# Fitting a nanobody to a Streptomyces peptidoglycan binding-like domain

This site mixes nonpolar side chains with charged ones, so a binder must cover the former without stranding the latter away from water or a partner. The target is a Streptomyces peptidoglycan binding-like domain-containing protein, possibly just one domain of it.

Target: MDPDGAGTLREGATGPEVTELQQRLLRIPDVYRDGATSGSYDPTLTAAVARFQLWYGIRGDETGVYGNDTRAALESRTAPVSG

Starting nanobody: QVQLQESGGGLVQTGGSLRLSCKASGRDYNPIMAAWSRQAPGKQREFVASIRLLVMDSYYSGSVKGRFTVSRDNAKETVYLQMNDLKPEDSAVYYCAADKSAIPMFIWVWGWYWGRGTQVTVSS

Predicted starting complex, target first:
Amino acid sequence: MDPDGAGTLREGATGPEVTELQQRLLRIPDVYRDGATSGSYDPTLTAAVARFQLWYGIRGDETGVYGNDTRAALESRTAPVSG
Amino acid sequence: QVQLQESGGGLVQTGGSLRLSCKASGRDYNPIMAAWSRQAPGKQREFVASIRLLVMDSYYSGSVKGRFTVSRDNAKETVYLQMNDLKPEDSAVYYCAADKSAIPMFIWVWGWYWGRGTQVTVSS
């Protein structure tokens, strides 16, 4: 489980925290359907995060940026990622 | 400025049908994806359906799959949600949204648009 508030993720970030974000977004209907679990926060992931924020009404984080509010919303809607 | 306008909501009996419309105003409206969401009182907003406008590919939540159809007219100005076999649990305010068109690399600031919503009430 990625620690809450450990780090805001944004375009350019890499690592297992990005992989976990990608895995969770693939479980959300049609926000990241063609996405990969690359571990790289690329423009496609930025768009998917923004889409999740828009469709689910998440406020408090910059659009396309995976901050505390977006993480809380995503984690509440997905089961813990194994691994 | 782009503004989405939902319309077509109303009161309908269980088993009935409604067709919602989402129309944009504004010169530079060119979305690549549109979606319908809904929110009933006391519940979280939930995804209903989406459509990828360039390839006309659509996706549905499990609760509406087989009953709802999302589409776009040939003039590319209106996105529709056809709702058939309506149930009381479909009662909600329905919102349309669109993401602004572009390859993500060329547009880093997304133009997201919501309408004001249209009420759908399904009576038993």
């Amino acid at each position: 489980m990625d620690p809450d508030g450990a780090g805001t993720l944004r375009e350019g970030a890499t690592g297992p925290e990005v992989t976990e974000l990608q895995q969770r977004l693939l479980r959300i209907p049609d926000v990241y359907r063609d996405g990969a679990t690359s571990g790289s926060y690329d423009p496609t992931l930025t768009a998917a995060v923004a889409r999740f924020q828009l469709w689910y009404g998440i406020r408090g984080d910059e659009t396309g940026v995976y901050g505390n509010d977006t993480r809380a919303a995503l984690e509440s809607r997905t089961a813990p990622v194994s691994g | 400025q782009v503004q989405l306008q939902e319309s077509g909501g109303g009161l309908v009996q269980t088993g009935g049908s409604l067709r919602l419309s989402c129309k944009a105003s504004g010169r530079d409206y060119n979305p690549i994806m549109a979606a319908w969401s809904r929110q009933a009182p006391g519940k979280q907003r939930e995804f209903v359906a989406s459509i990828r406008l360039l390839v006309m590919d659509s996706y549905y939540s499990g609760s509406v799959k087989g009953r709802f159809t999302v589409s776009r007219d040939n003039a590319k100005e209106t996105v529709y949600l056809q709702m058939n076999d309506l149930k009381p649990e479909d009662s909600a305010v329905y919102y349309c949204a669109a993401d602004k068109s572009a390859i993500p690399m060329f547009i880093w600031v997304w133009g997201w648009y919501w309408g004001r919503g249209t009420q759908v009430t399904v009576s038993s």

All structures and binding outcomes here are computed, and none has been tested experimentally. Numbering is sequential along each chain rather than by an antibody scheme. Mutations are always in the binder, and the baseline is the best design so far.

## 1. A102V, W112N

Both positions lie in CDR3, with contacts unknown because the starting design cannot be placed reliably. Under these mutations, predicted affinity moves upward, and the mutant becomes the baseline. A pose emerges, but neither new residue holds a steady contact, so the effect may be indirect.

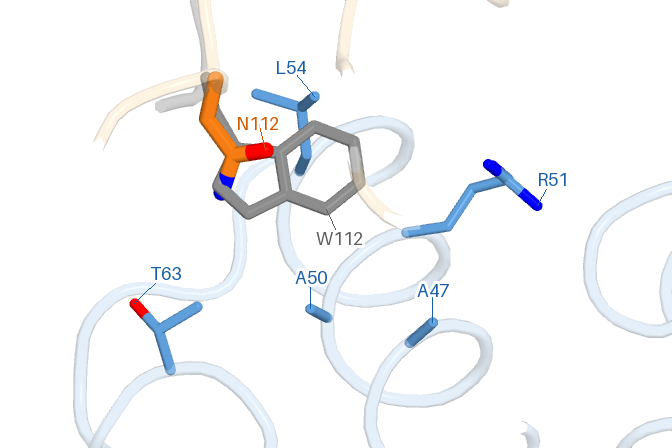
W112N near target L54 and T63, with the old side chain gray, the new one orange and target residues blue. Dashes in these pictures mark polar contacts in a single prediction; the text counts only contacts that most of the models share.

## 2. S50R, Y113L

S50 in CDR2 hydrogen-bonds to target D30 and rests against W55, while Y113 in CDR3 grazes target L54. Versus the baseline, this mutant is predicted to be much the weaker binder. No reliable pose remains. Arginine may be too large for serine's space, though Y113L could also contribute.

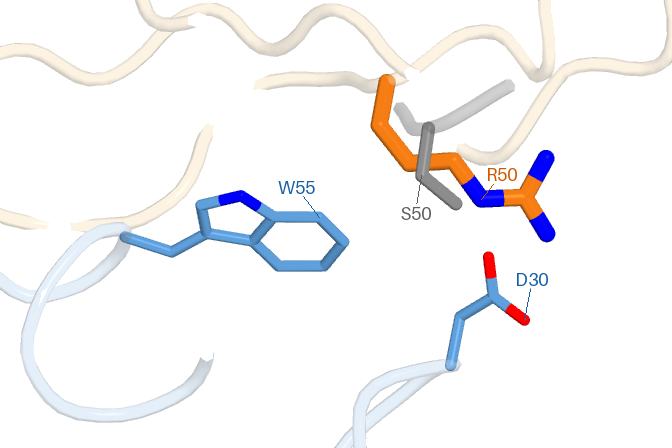
S50R with target D30 and W55.

## 3. R52W, D57W, A98V, D99M

In CDR2, R52 pairs with target D30 but lies near the like charges of R33 and R51, while D57 pairs with target R33. In CDR3, A98 grazes target L54 and D99 pairs with R51. Predicted affinity stands below the baseline's. The pose shifts, and W52 and M99 both lean on target R51, but these nonpolar contacts apparently cannot repay the lost salt bridges.

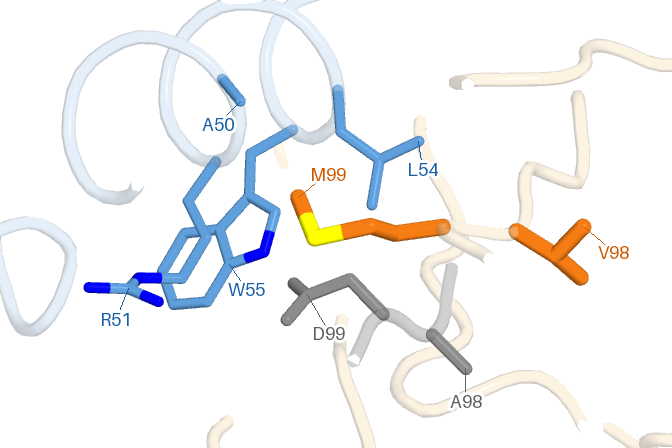
D99M and A98V with target A50, R51, L54 and W55.

## 4. A35P, Y59L

A35 in CDR1 sits against target W55, and Y59 in CDR2 covers target P29 and D30. With these mutations, the modelled complex seems more loosely bound. Its pose becomes uncertain. Proline could distort the backbone, or leucine may replace the aromatic ring poorly.

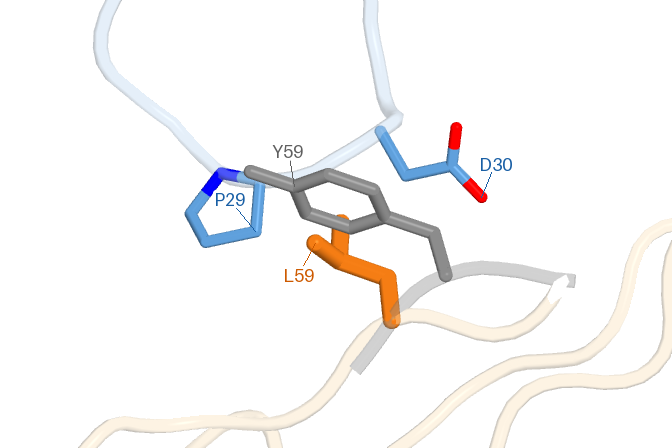
Y59L with target P29 and D30.

## 5. D57H, A98G, I107Y, Y113D

D57 pairs with target R33, A98 and Y113 brush target L54, and I107 in CDR3 contacts target T46 and A47. The mutant is predicted to perform worse than the baseline. It has no dependable placement. Losing the D57 charge is one plausible cause among several.

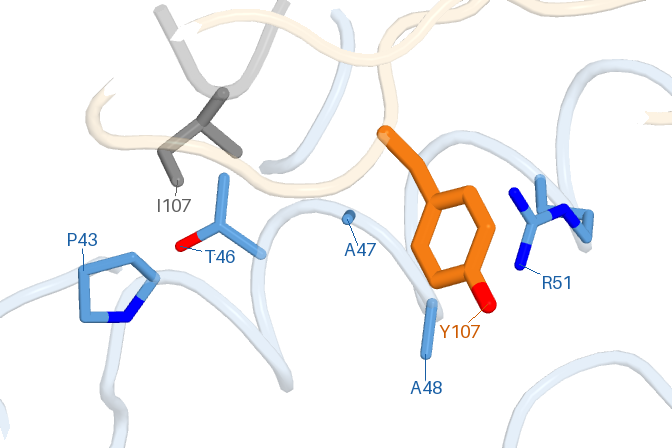
I107Y laid onto the earlier pose, with target P43, T46, A47 and R51.

## 6. V102S, I107F

V102 has no steady partner, and I107 lies against the target helix at T46 and A47. Given these mutations, predicted binding drops. S102 remains unengaged, while F107 meets target A50 instead. The rigid ring may fit this helix less well, though its effect is not isolated.

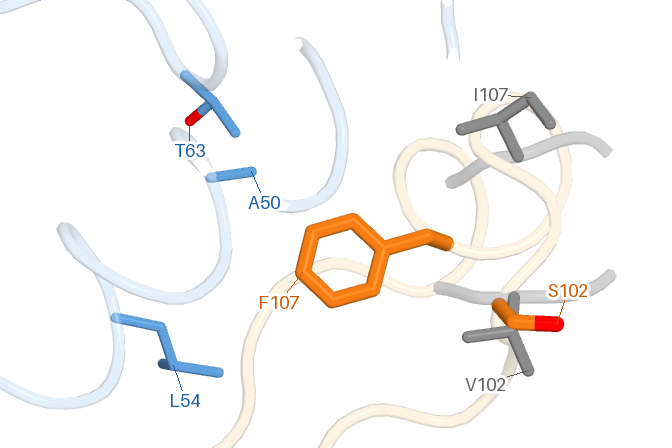
I107F and V102S near target A50, L54 and T63, with the old binder laid onto the new pose.

## 7. A35Q, S50R, R52Y, N112L

A35 and S50 touch target W55, S50 and R52 engage target D30, and N112 has no steady contact. Under these mutations, computed affinity moves sharply downward. The binder no longer settles into a pose, possibly because larger residues at 35 and 50 crowd the tryptophan.

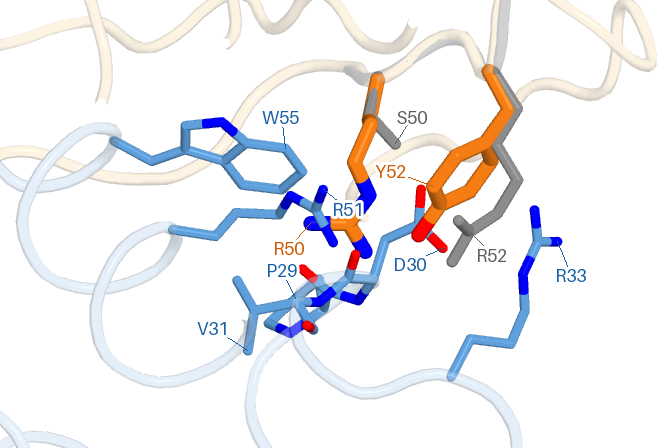
R52Y and S50R laid onto the earlier pose, with target D30, R33, R51 and W55.

## 8. M33L, A35L, S50V, Y59F

M33 in CDR1 lies against target R51 and W55. A35 and S50 also meet W55, and Y59 covers target P29 and D30. Versus the baseline, the mutant is expected to be a far weaker binder. Its placement is unreliable. Branched side chains may crowd W55, and valine cannot keep serine's hydrogen bond.

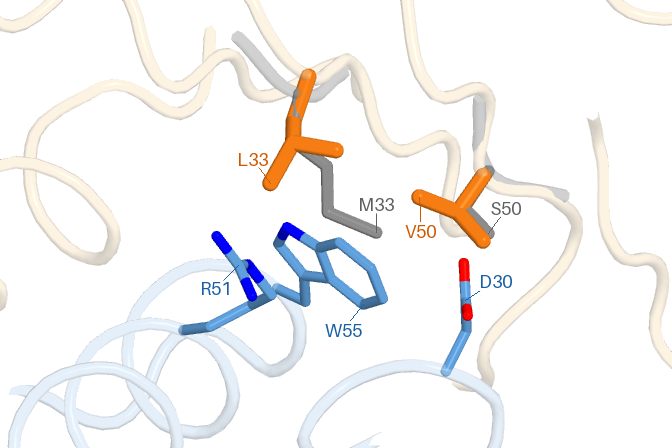
M33L and S50V laid onto the earlier pose, with target D30, R51 and W55.

## 9. M33E

Binder M33 offers an uncharged chain to target R51 and W55. Predicted affinity after M33E stands far above the baseline's, and the mutation is carried forward. E33 forms a salt bridge with target R51, hydrogen-bonds to W55 and touches L54. Glutamate probably suits this spot because its carbon stem covers nonpolar surface while its tip finds polar partners.

The pose also shifts. Binder Y59 reaches target W55, and framework W114 reaches target G57 and I58, while S50 and R52 lose their bonds to target D30.

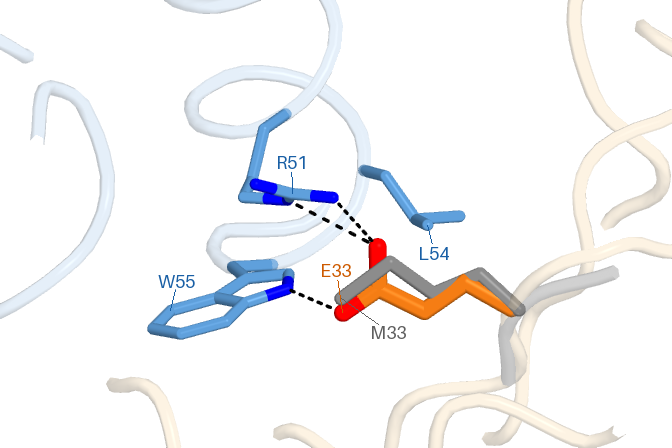
M33E with target R51, L54 and W55, the old binder laid onto the new pose.

## 10. A97W

A97, at the base of CDR3, only brushes target L54. With A97W, the modelled complex seems much more loosely bound. W97 reaches target L54 and W55, but the pose shifts, costing binder E33 its hydrogen bond to W55 and Q44 its bond to target S76. The added bulk seems to displace better interactions.

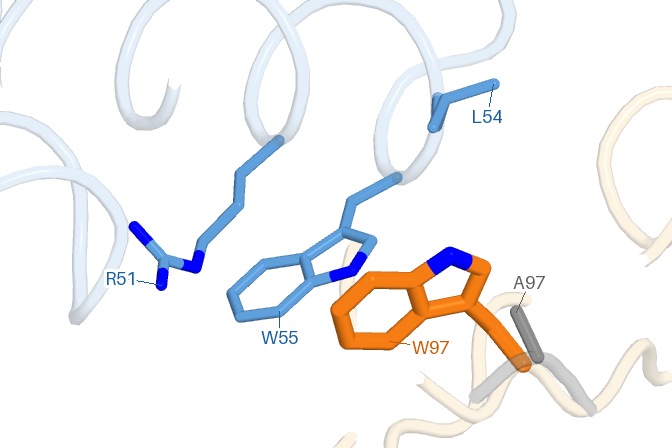
A97W with target R51, L54 and W55, the old binder laid onto the new pose.

## 11. S50T, Y59G, A97G, N112A

S50 and Y59 touch target W55, and Y59 also hydrogen-bonds to target R33. N112 and, faintly, A97 meet target L54. The mutant is predicted to perform worse than the baseline. T50 gains a hydrogen bond to W55, but G59 contacts nothing steadily, A112 leaves L54 and W114 loses target I58. Removing side chains probably costs more than the new bond returns.

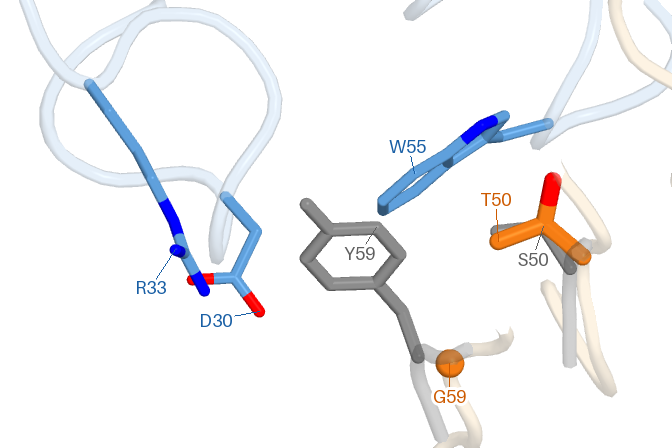
Y59G and S50T with target D30, R33 and W55.

## 12. R52F

R52 now sits near the positive charges of target R33 and R51 without a salt bridge. Given R52F, predicted binding stays about level, and the baseline is kept. F52 leans on R51, so removing the like charge seems insufficient by itself.

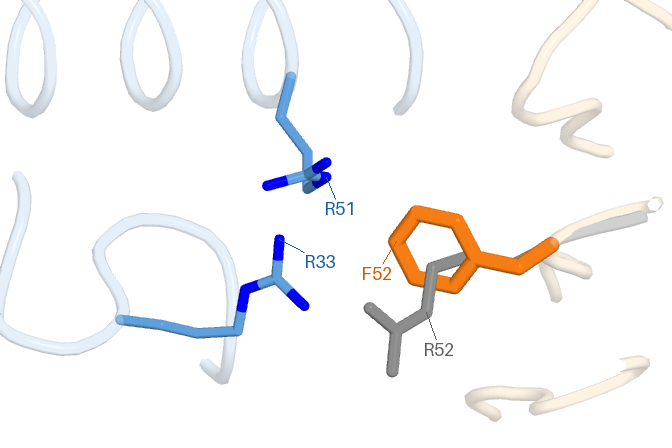
R52F with target R33 and R51.

## 13. A35G

A35 presents its methyl group to target W55. Under A35G, predicted affinity moves steeply downward. No trustworthy pose survives. Glycine may leave a cavity or loosen the backbone. Given the earlier substitutions here, alanine looks closely matched to the space.

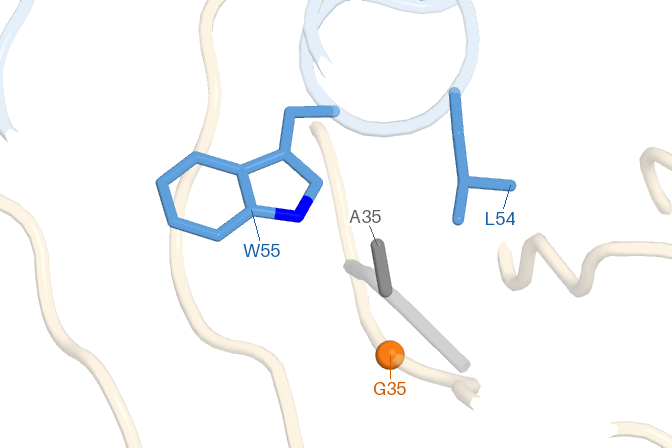
A35G laid onto the earlier pose, with target L54 and W55.

## 14. V109I

V109 in CDR3 has no steady contact. Versus the baseline, the V109I mutant is predicted to be about as good a binder, and it is not carried forward. I109 grazes target T63, while binder R45 loses target Y56. Position 109 appears peripheral.

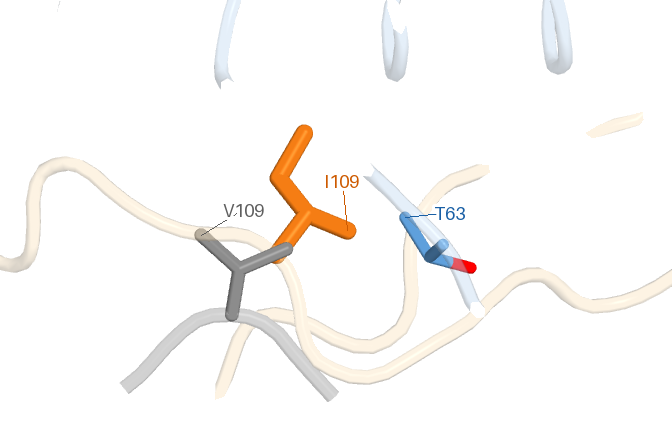
V109I with target T63.

## 15. R52E, D99L

R52 faces target R33 and R51, and D99 now just skims target L54. Predicted affinity stands roughly level with the baseline's, so neither mutation is kept. E52 pairs with R33 and L99 rests on L54, but binder Q44 loses target R77 and N112 loses L54. Gains and losses may cancel.

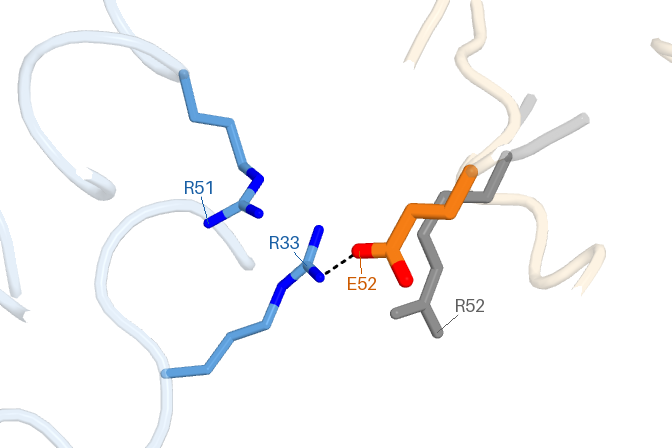
R52E with target R33 and R51.

## 16. A97G

A97 makes glancing contact with target L54. With A97G, the modelled complex seems more loosely bound. G97 still grazes L54, but binder W114 trades target I58 for L54, and binder R45 nears the like charge of target R59. Alanine may help position its neighbours, and this mutation could explain some of mutant 11's decline.

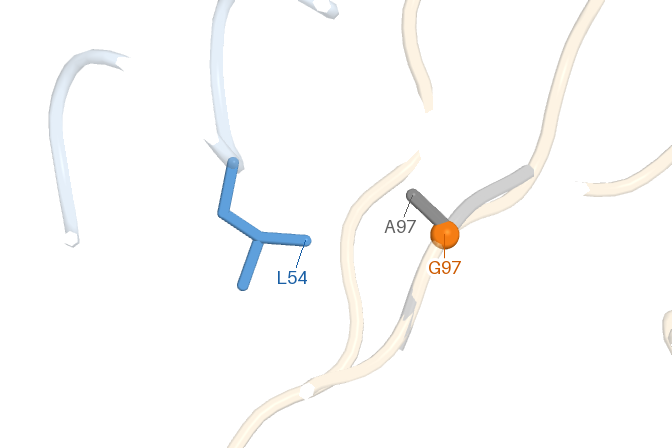
A97G with target L54.

## 17. S50A, R52E, D99A, G111R

S50 touches target W55, and R52 faces target R33 and R51. D99 skims target L54, and G111 in CDR3 skims target T63. The mutant is predicted to perform better than the baseline and replaces it. A50 keeps the W55 contact, E52 bridges both arginines, A99 rests on L54 and R111 has no steady partner. Binder I107 and W108 also gain target A47 and T46. The double salt bridge plausibly helps, but R52E brought no net gain in mutant 15, so credit belongs to the combination.

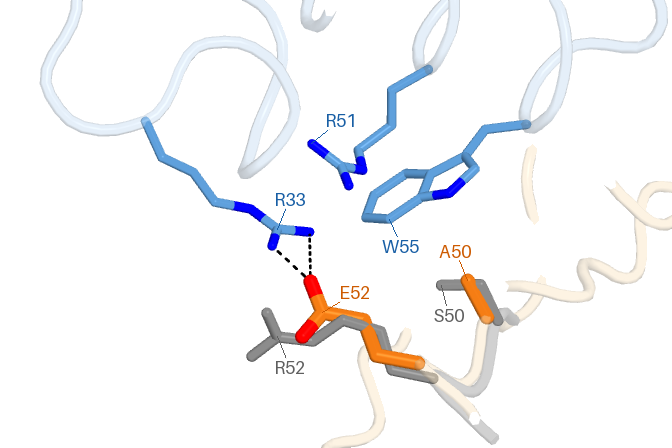
R52E and S50A with target R33, R51 and W55.

## What the target wants

Mutant 17 is the best design overall, predicted to bind far better than the start. It carries M33E, S50A, R52E, D99A, A102V, G111R and W112N.

Final nanobody: QVQLQESGGGLVQTGGSLRLSCKASGRDYNPIEAAWSRQAPGKQREFVAAIELLVMDSYYSGSVKGRFTVSRDNAKETVYLQMNDLKPEDSAVYYCAAAKSVIPMFIWVWRNYWGRGTQVTVSS

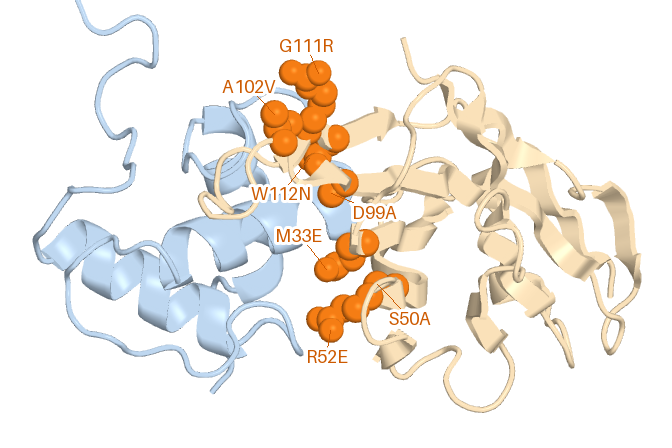
The final complex, with the target pale blue, the binder pale orange and side chains that differ from the start as orange spheres.

The predictions favor close nonpolar packing around target L54 and W55, with acidic partners for target R51 and R33. Glutamate at binder position 33 has the clearest support, while glutamate at 52 is favored only in combination. Alanine suits 35 and 97, and the best design also has it at 50 and 99.

Binder F47 and Y59 add aromatic cover for target W55, and Y59 hydrogen-bonds to target R33. The framework extends the interface, with Q44 and R45 engaging target S76 and R77, and W114 covering target L54 and G57 through R59. In CDR3, I107 and W108 meet the target surface from P43 to A47.

The predictions disfavor glycine at 35 or 97 and tryptophan at 97. Less certainly, since these came in combinations, they argue against bulk at 35 or 50, aromatic rings at 107, and replacing D57 or Y59.